Side-chain replacements in a minibinder against a DUF4189 protein

A protein surface that mixes charged and nonpolar groups poses a twofold problem: a binder must cover the nonpolar atoms while compensating any polar group that it removes from water. The site considered here, on the DUF4189 domain-containing protein from Hyphomicrobium sp., was of this kind. Its helices presented alanine, valine, isoleucine and tryptophan among several lysines, beside a loop bearing asparagine and arginine. All structures and binding effects described here were predicted by computation, and none was measured.

Target sequence: MGHAQSLLPAKEAGARYGQALGAIEICIGSKLTAKAEELKSTYSDSNAETFTTEAAKVFQAWAAVKNCNRAKDPNQCKIIMDKSCTAAFAEIGPTGTAYPGLLEPPQNERDPASQSP

Starting minibinder, 94 residues: MSKKKNKKIEKEVLISLGKLYLLNEGMESGLISFDEALDGIDEVLDSVEKILDSSDVTVEDFIERLEERIEELDSSAAKYFLRFFIFFVEDKYQ

The binder engaged the site mainly through two helices. Helix 2 placed F34, D35, L38 and D39 around the target loop containing R70, while helix 4 laid a series of aromatic residues against the target helices. Each step applied one or more replacements to the best design so far, termed the baseline.

(1) The D35->P variant's predicted affinity for the target decreased. In helix 2, D35 had formed a salt bridge and a backbone hydrogen bond with target R70. Proline lacks both the charge and a backbone NH, which might have explained the loss, although the variant could not be placed reliably on the target. The starting design remained the baseline.

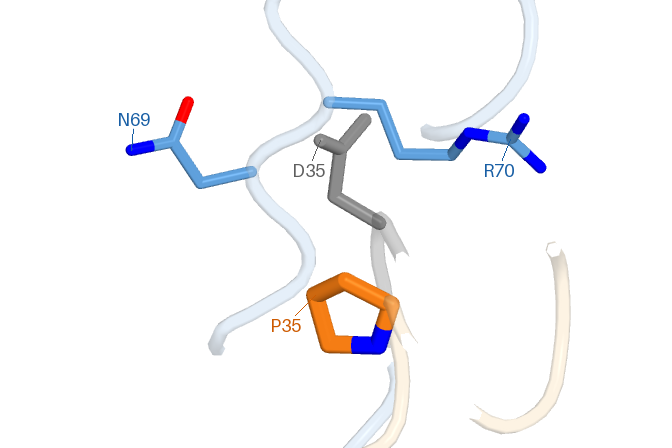
D35->P near target N69 and R70, with the old side chain in gray, the new one in orange and target residues in blue. Dashes in these pictures mark polar contacts in a single prediction; the description keeps to bonds found in a majority of the models.

(2) In comparison to the baseline, the binder carrying D35->E showed essentially no change in predicted affinity. The longer glutamate lost the salt bridge to target R70 but kept the backbone hydrogen bond, and added another to the backbone of target N69. These changes apparently balanced, and the replacement was not retained.

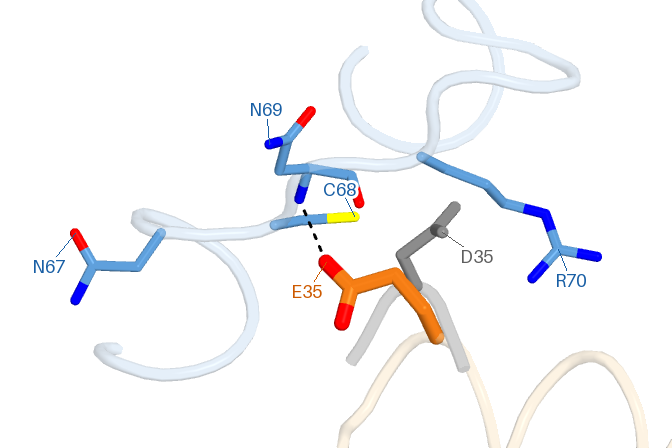
D35->E beside target N67, C68, N69 and R70.

(3) In our computational screen, D35->N + L73->I was predicted to strengthen binding. N35 exchanged the salt bridge with target R70 for hydrogen bonds to the backbone of target N67 and N69, plausibly because an amide can donate hydrogen bonds where a carboxylate cannot. Binder Y80 also moved from target V58 toward A61, W62 and V65. Position 73, in a binder loop, made no persistent contact before or after, but its contribution was not isolated. Both replacements entered the baseline.

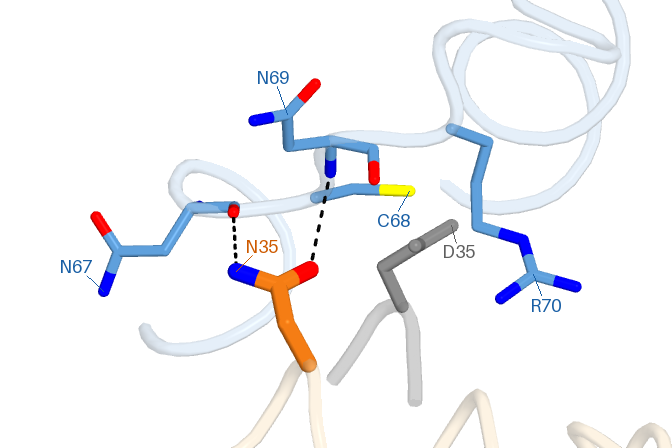
D35->N with target N67, C68, N69 and R70.

(4) D42->N made predicted binding stronger. In the baseline, this helix 2 aspartate had paired with target R70; the asparagine instead formed a hydrogen bond to target Q76. Since binder D39 also paired with R70, the charge at position 42 may have been dispensable. Binder Y80 meanwhile settled back toward target Q19 and V58. The replacement was carried forward.

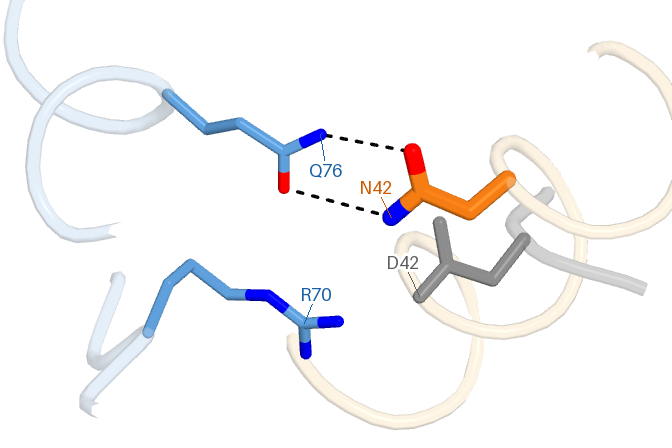
D42->N with target R70 and Q76.

(5) The F34->L + F87->Y variant's modelled affinity was maintained. In helix 2, leucine preserved packing against target A64 and C68 but not V65, and neighbouring binder N35 lost some contacts. In helix 4, tyrosine lay against target K83 and S84 as phenylalanine had. Enough packing evidently survived for the pair to be tolerated, but neither replacement was kept.

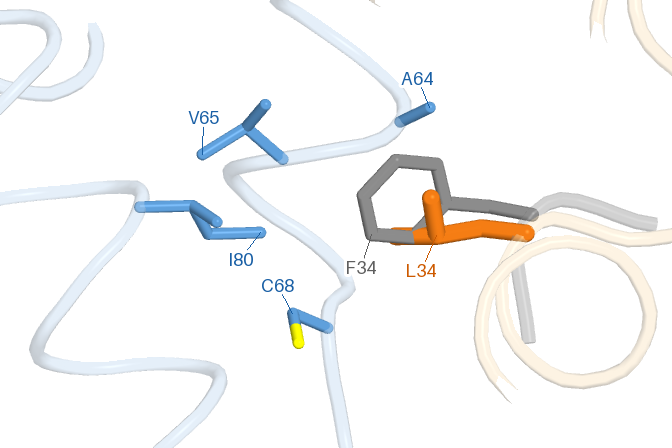
F34->L among target A64, V65, C68 and I80.

(6) Relative to the baseline, the binder carrying D39->Q showed a loss of predicted affinity. The helix 2 aspartate had formed a salt bridge with target R70, whereas glutamine found no lasting partner. The hydrogen bond from binder N35 to R70 also disappeared, as did the salt bridge from binder E90 to target K83. This suggested that a negative charge was useful at position 39, and D39 stayed.

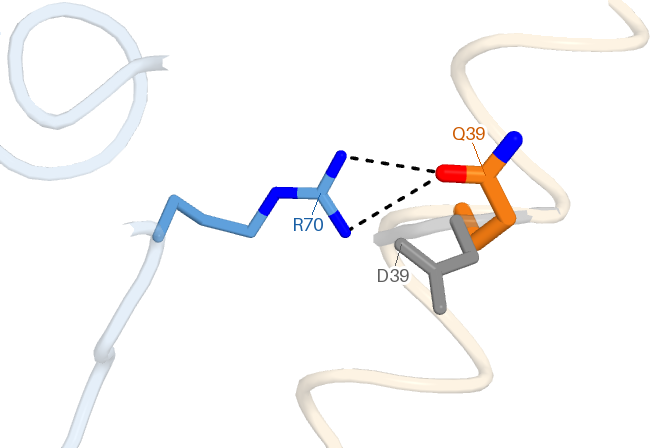
D39->Q beside target R70.

(7) L38->N was predicted to weaken binding. Leucine had projected from helix 2 onto target R70 and I80. Asparagine instead bonded to the backbone of target N67, while binder N35 lost its own bond there and binder F34 slid off target V65 and C68. The new polar contact seemed a poor exchange for nonpolar packing, and the baseline stood.

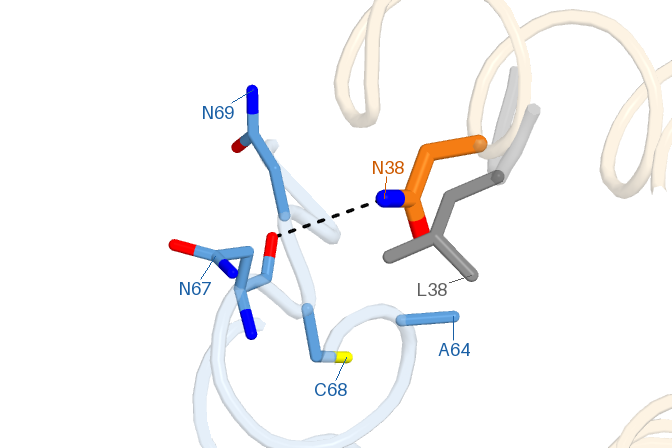
L38->N with target A64, N67, C68 and N69, the old binder superimposed on the new pose.

(8) N35->S made computed binding much weaker. Asparagine had supported hydrogen bonds with target N67, N69 and R70, and serine may have been too short to reproduce that arrangement. No dependable model of the complex was available to confirm this. N35 was retained.

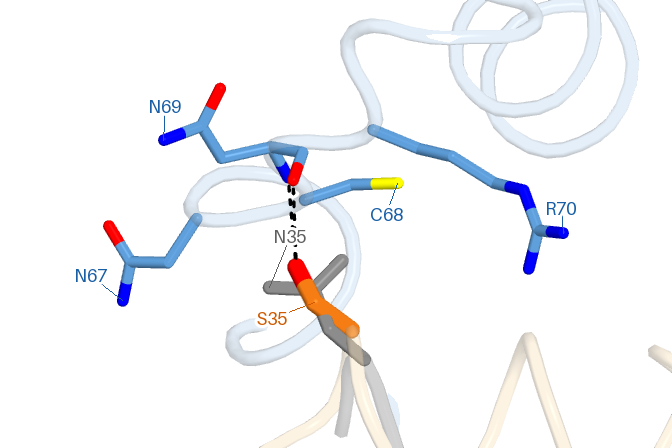
N35->S alongside target N67, C68, N69 and R70.

(9) The F34->W + F88->Y variant's predicted affinity decreased sharply. F34 had rested on target A64, V65 and C68, and F88, in helix 4, on target Q76, I79 and I80. A larger ring or an added hydroxyl could have disturbed these contacts, but the bound arrangement was uncertain and the two effects were inseparable. Both replacements were discarded.

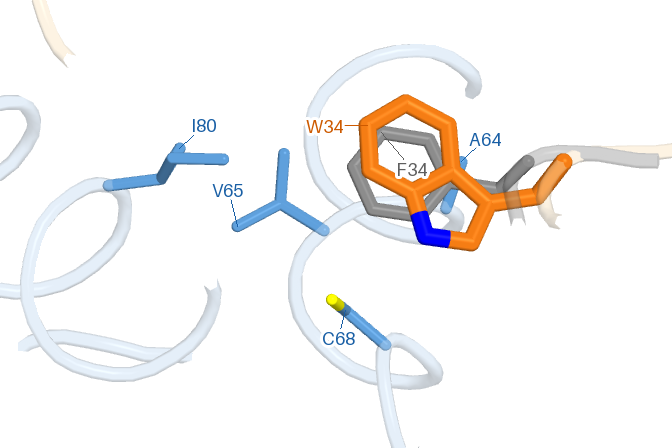
F34->W with target A64, V65, C68 and I80.

(10) Compared with the baseline, the binder carrying Y80->M + F87->S showed a large loss of predicted affinity. Y80 had hydrogen-bonded to target R16 and Q19 and touched V58 and W62, while F87 had covered target K83 and S84. Removing both rings from helix 4 probably sacrificed considerable packing, though the new contacts could not be established. The baseline was unchanged.

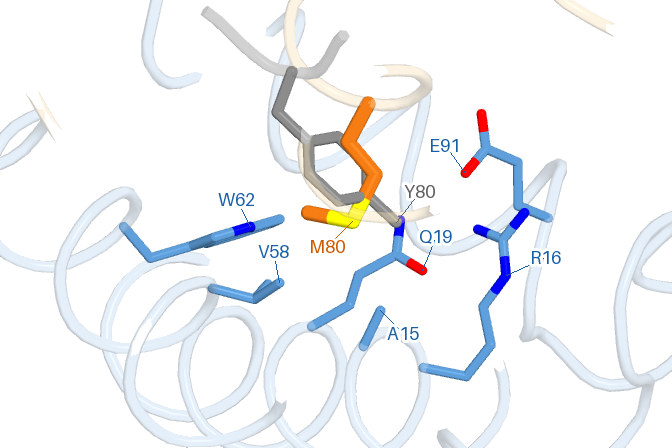
Y80->M near target R16, Q19, V58 and W62.

(11) In the screen, F34->V + D39->N was predicted to weaken binding greatly. Valine touched target A63 and A64 but no longer V65 or C68, and N39 lost the salt bridge to target R70. Binder N35 also lost its bonds to the backbone of target N67 and N69. New packing elsewhere apparently did not compensate. Either replacement could have contributed, and neither was adopted.

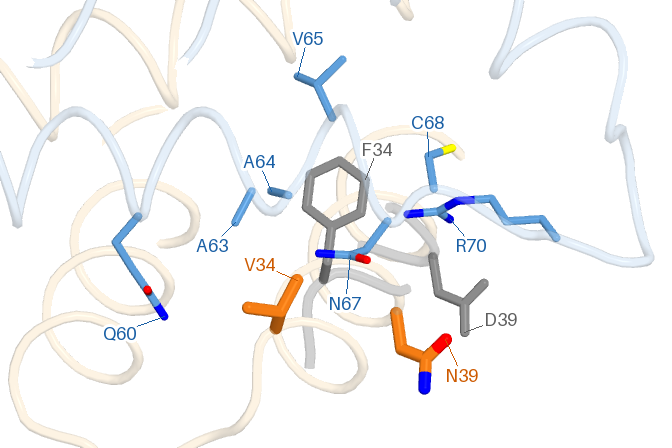
F34->V + D39->N with target residues including A63, A64, V65, C68 and R70.

(12) Y80->L + F88->R made predicted binding far weaker. Leucine met target A61 and W62 without the hydrogen bonds of tyrosine. Arginine gained a salt bridge to target D73 but abandoned target I79 and I80. The binder shifted as a whole and its N35 lost contacts, so the damage could not be assigned to one position. The pair was set aside.

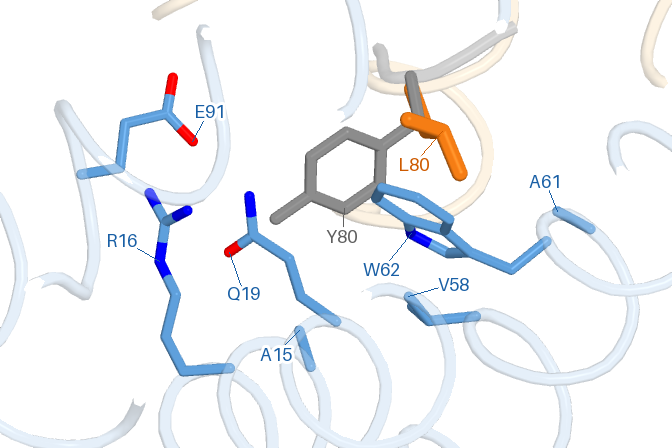
Y80->L near target R16, Q19, V58, A61 and W62.

(13) The Y80->F variant's predicted affinity increased markedly. Without its hydroxyl, the ring gave up the hydrogen bonds to target R16 and Q19 and lay against target A61, W62, V65 and S84. The hydroxyl had perhaps held the ring away from this largely nonpolar patch, and hydrogen bonds often yield little net benefit when water can supply them equally well. F80 became part of the baseline.

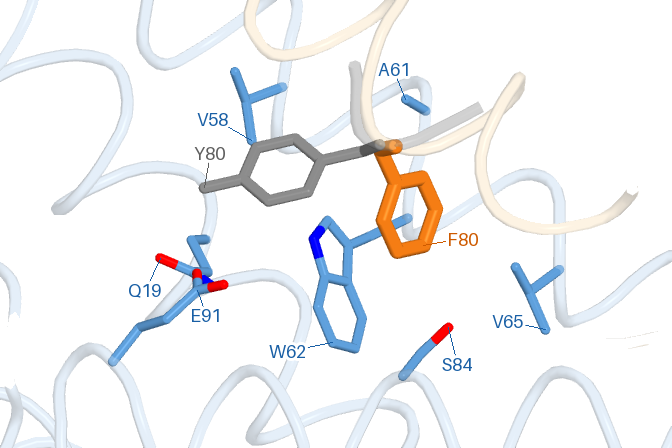
Y80->F with target Q19, V58, A61, W62, V65 and S84.

(14) Against this baseline, the binder carrying S76->A showed no appreciable change in computed affinity. Both serine and alanine at this helix 4 position only grazed target A15, E54 and V58, so the hydroxyl appeared to contribute little. S76 was left in place.

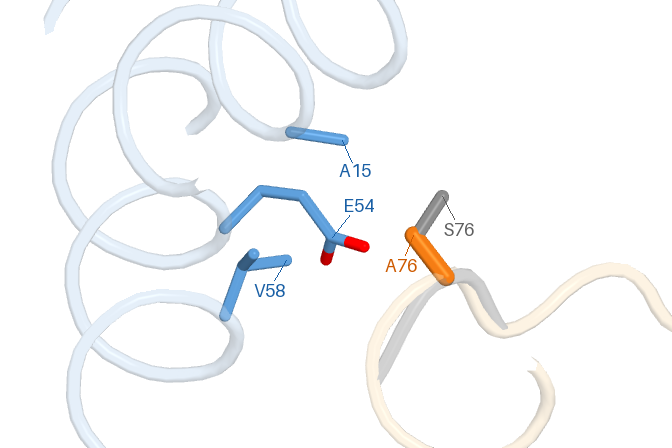
S76->A near target A15, E54 and V58.

(15) F34->W + E90->D was predicted to weaken binding severely. Tryptophan kept contact with target A64 and V65 but lost N67 and C68. In helix 4, the shorter aspartate scarcely reached target K83, ending that salt bridge. The binder also moved, drawing its F80 away from target A61, V65 and S84. Excess bulk, insufficient reach or both may have been responsible, and the pair was dropped.

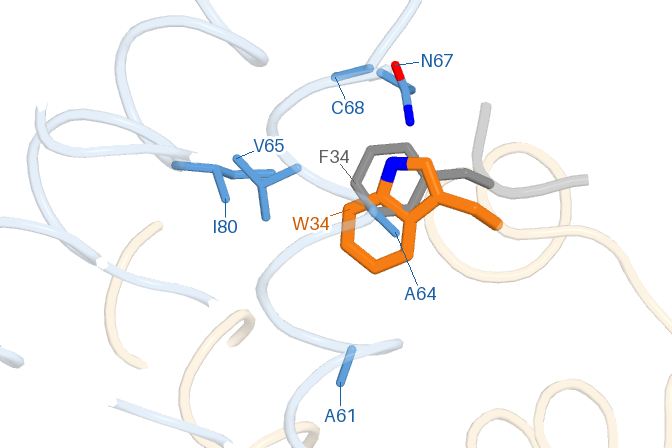
F34->W among target A61, A64, V65, N67, C68 and I80.

(16) F84->I made predicted binding essentially no different. In the baseline this helix 4 phenylalanine leaned on target I80, and isoleucine did the same. A branched nonpolar side chain thus seemed sufficient, but it offered no advantage and F84 remained.

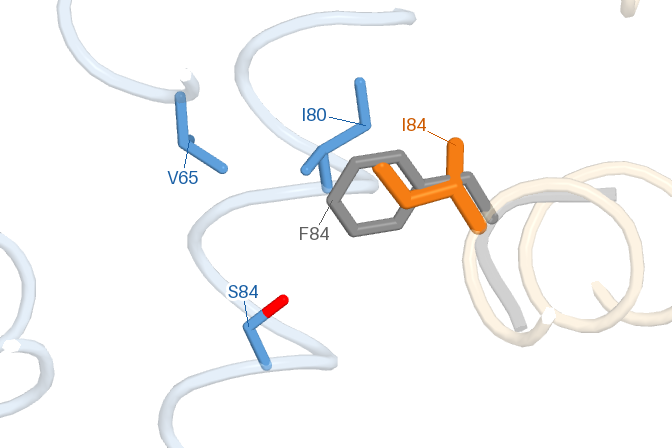
F84->I with target V65, I80 and S84.

(17) The S54->E + F88->L variant's modelled affinity fell steeply. Binder S54, in helix 2, had made no sustained contact, whereas F88 had covered target Q76, I79 and I80. This made position 88 the likelier cause, but the paired change gave no trustworthy complex and could not settle the matter. Neither replacement was kept.

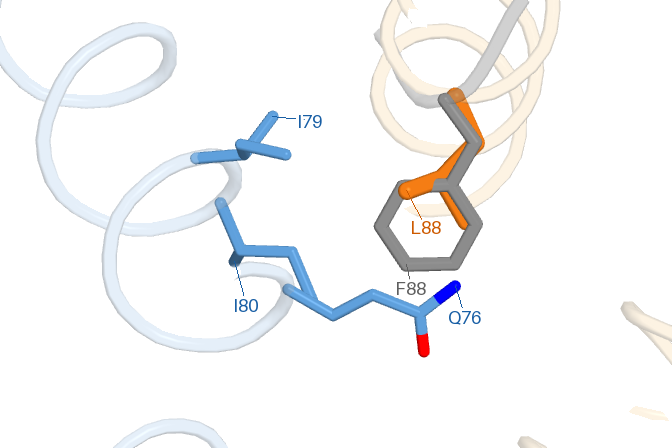
F88->L with target Q76, I79 and I80, the variant superimposed on the earlier design's pose.

(18) In comparison to the baseline, the binder carrying F88->L alone showed a large loss of predicted affinity. Its placement was again unresolved, but this replacement was evidently damaging without any change at binder position 54. Leucine, although nonpolar, probably lacked the broad face needed to span target Q76, I79 and I80. F88 was retained.

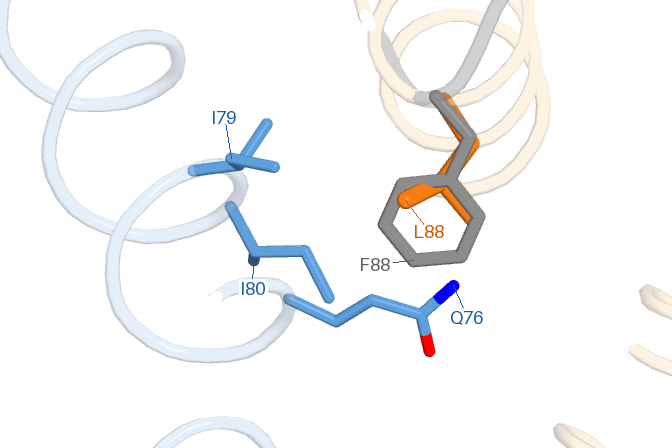
F88->L beside target Q76, I79 and I80, with the variant overlaid on the earlier design's pose.

(19) In our screen, F34->M was predicted to weaken binding. Phenylalanine had contacted target A64, V65, N67 and C68, of which methionine kept only A64. The flexible chain appeared to cover this patch less effectively than the rigid ring, and the baseline was kept.

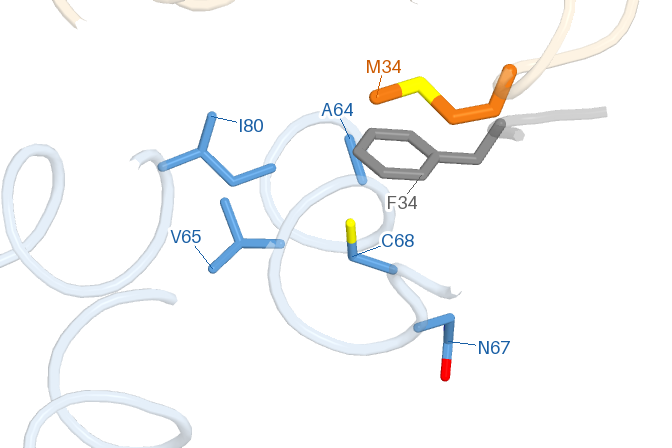
F34->M with target A64, V65, N67, C68 and I80.

The best design overall was the baseline established in step 13. It carried D35->N + D42->N + L73->I + Y80->F and was predicted to bind far better than the starting design, through an interface modelled with confidence.

Final sequence: MSKKKNKKIEKEVLISLGKLYLLNEGMESGLISFNEALDGINEVLDSVEKILDSSDVTVEDFIERLEERIEEIDSSAAKFFLRFFIFFVEDKYQ

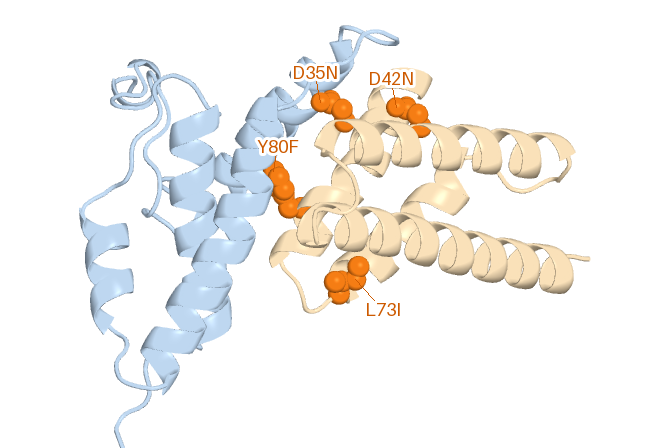
The whole final complex, with the target in pale blue, the binder in pale orange and side chains that differ from the start as orange spheres.

On binder helix 4, the predictions favored phenylalanine at position 80, against target A61, W62, V65 and S84, and at position 88, against target Q76, I79 and I80. Single replacements showed that tyrosine at the former and leucine at the latter were much poorer. Binder position 84 accepted isoleucine, and position 87 accepted tyrosine within a paired change. Binder E90 and the loop residue D74 formed salt bridges with target K83 and K11, respectively, although neither was tested alone.

On helix 2, the predictions favored a division of roles around the target loop: asparagine at 35 to bond with its backbone, leucine at 38 to cover target R70 and I80, aspartate at 39 to pair with R70, and asparagine at 42 to reach target Q76. Binder position 34 suited a nonpolar side chain that maintained contact with target C68, as phenylalanine did and leucine did in a tolerated pair. Methionine was poorer there, while tryptophan and valine appeared only in strongly disfavored pairs. The other changes to avoid, on these predictions, were proline or serine at 35, a polar amide at 38 and loss of the charge at 39.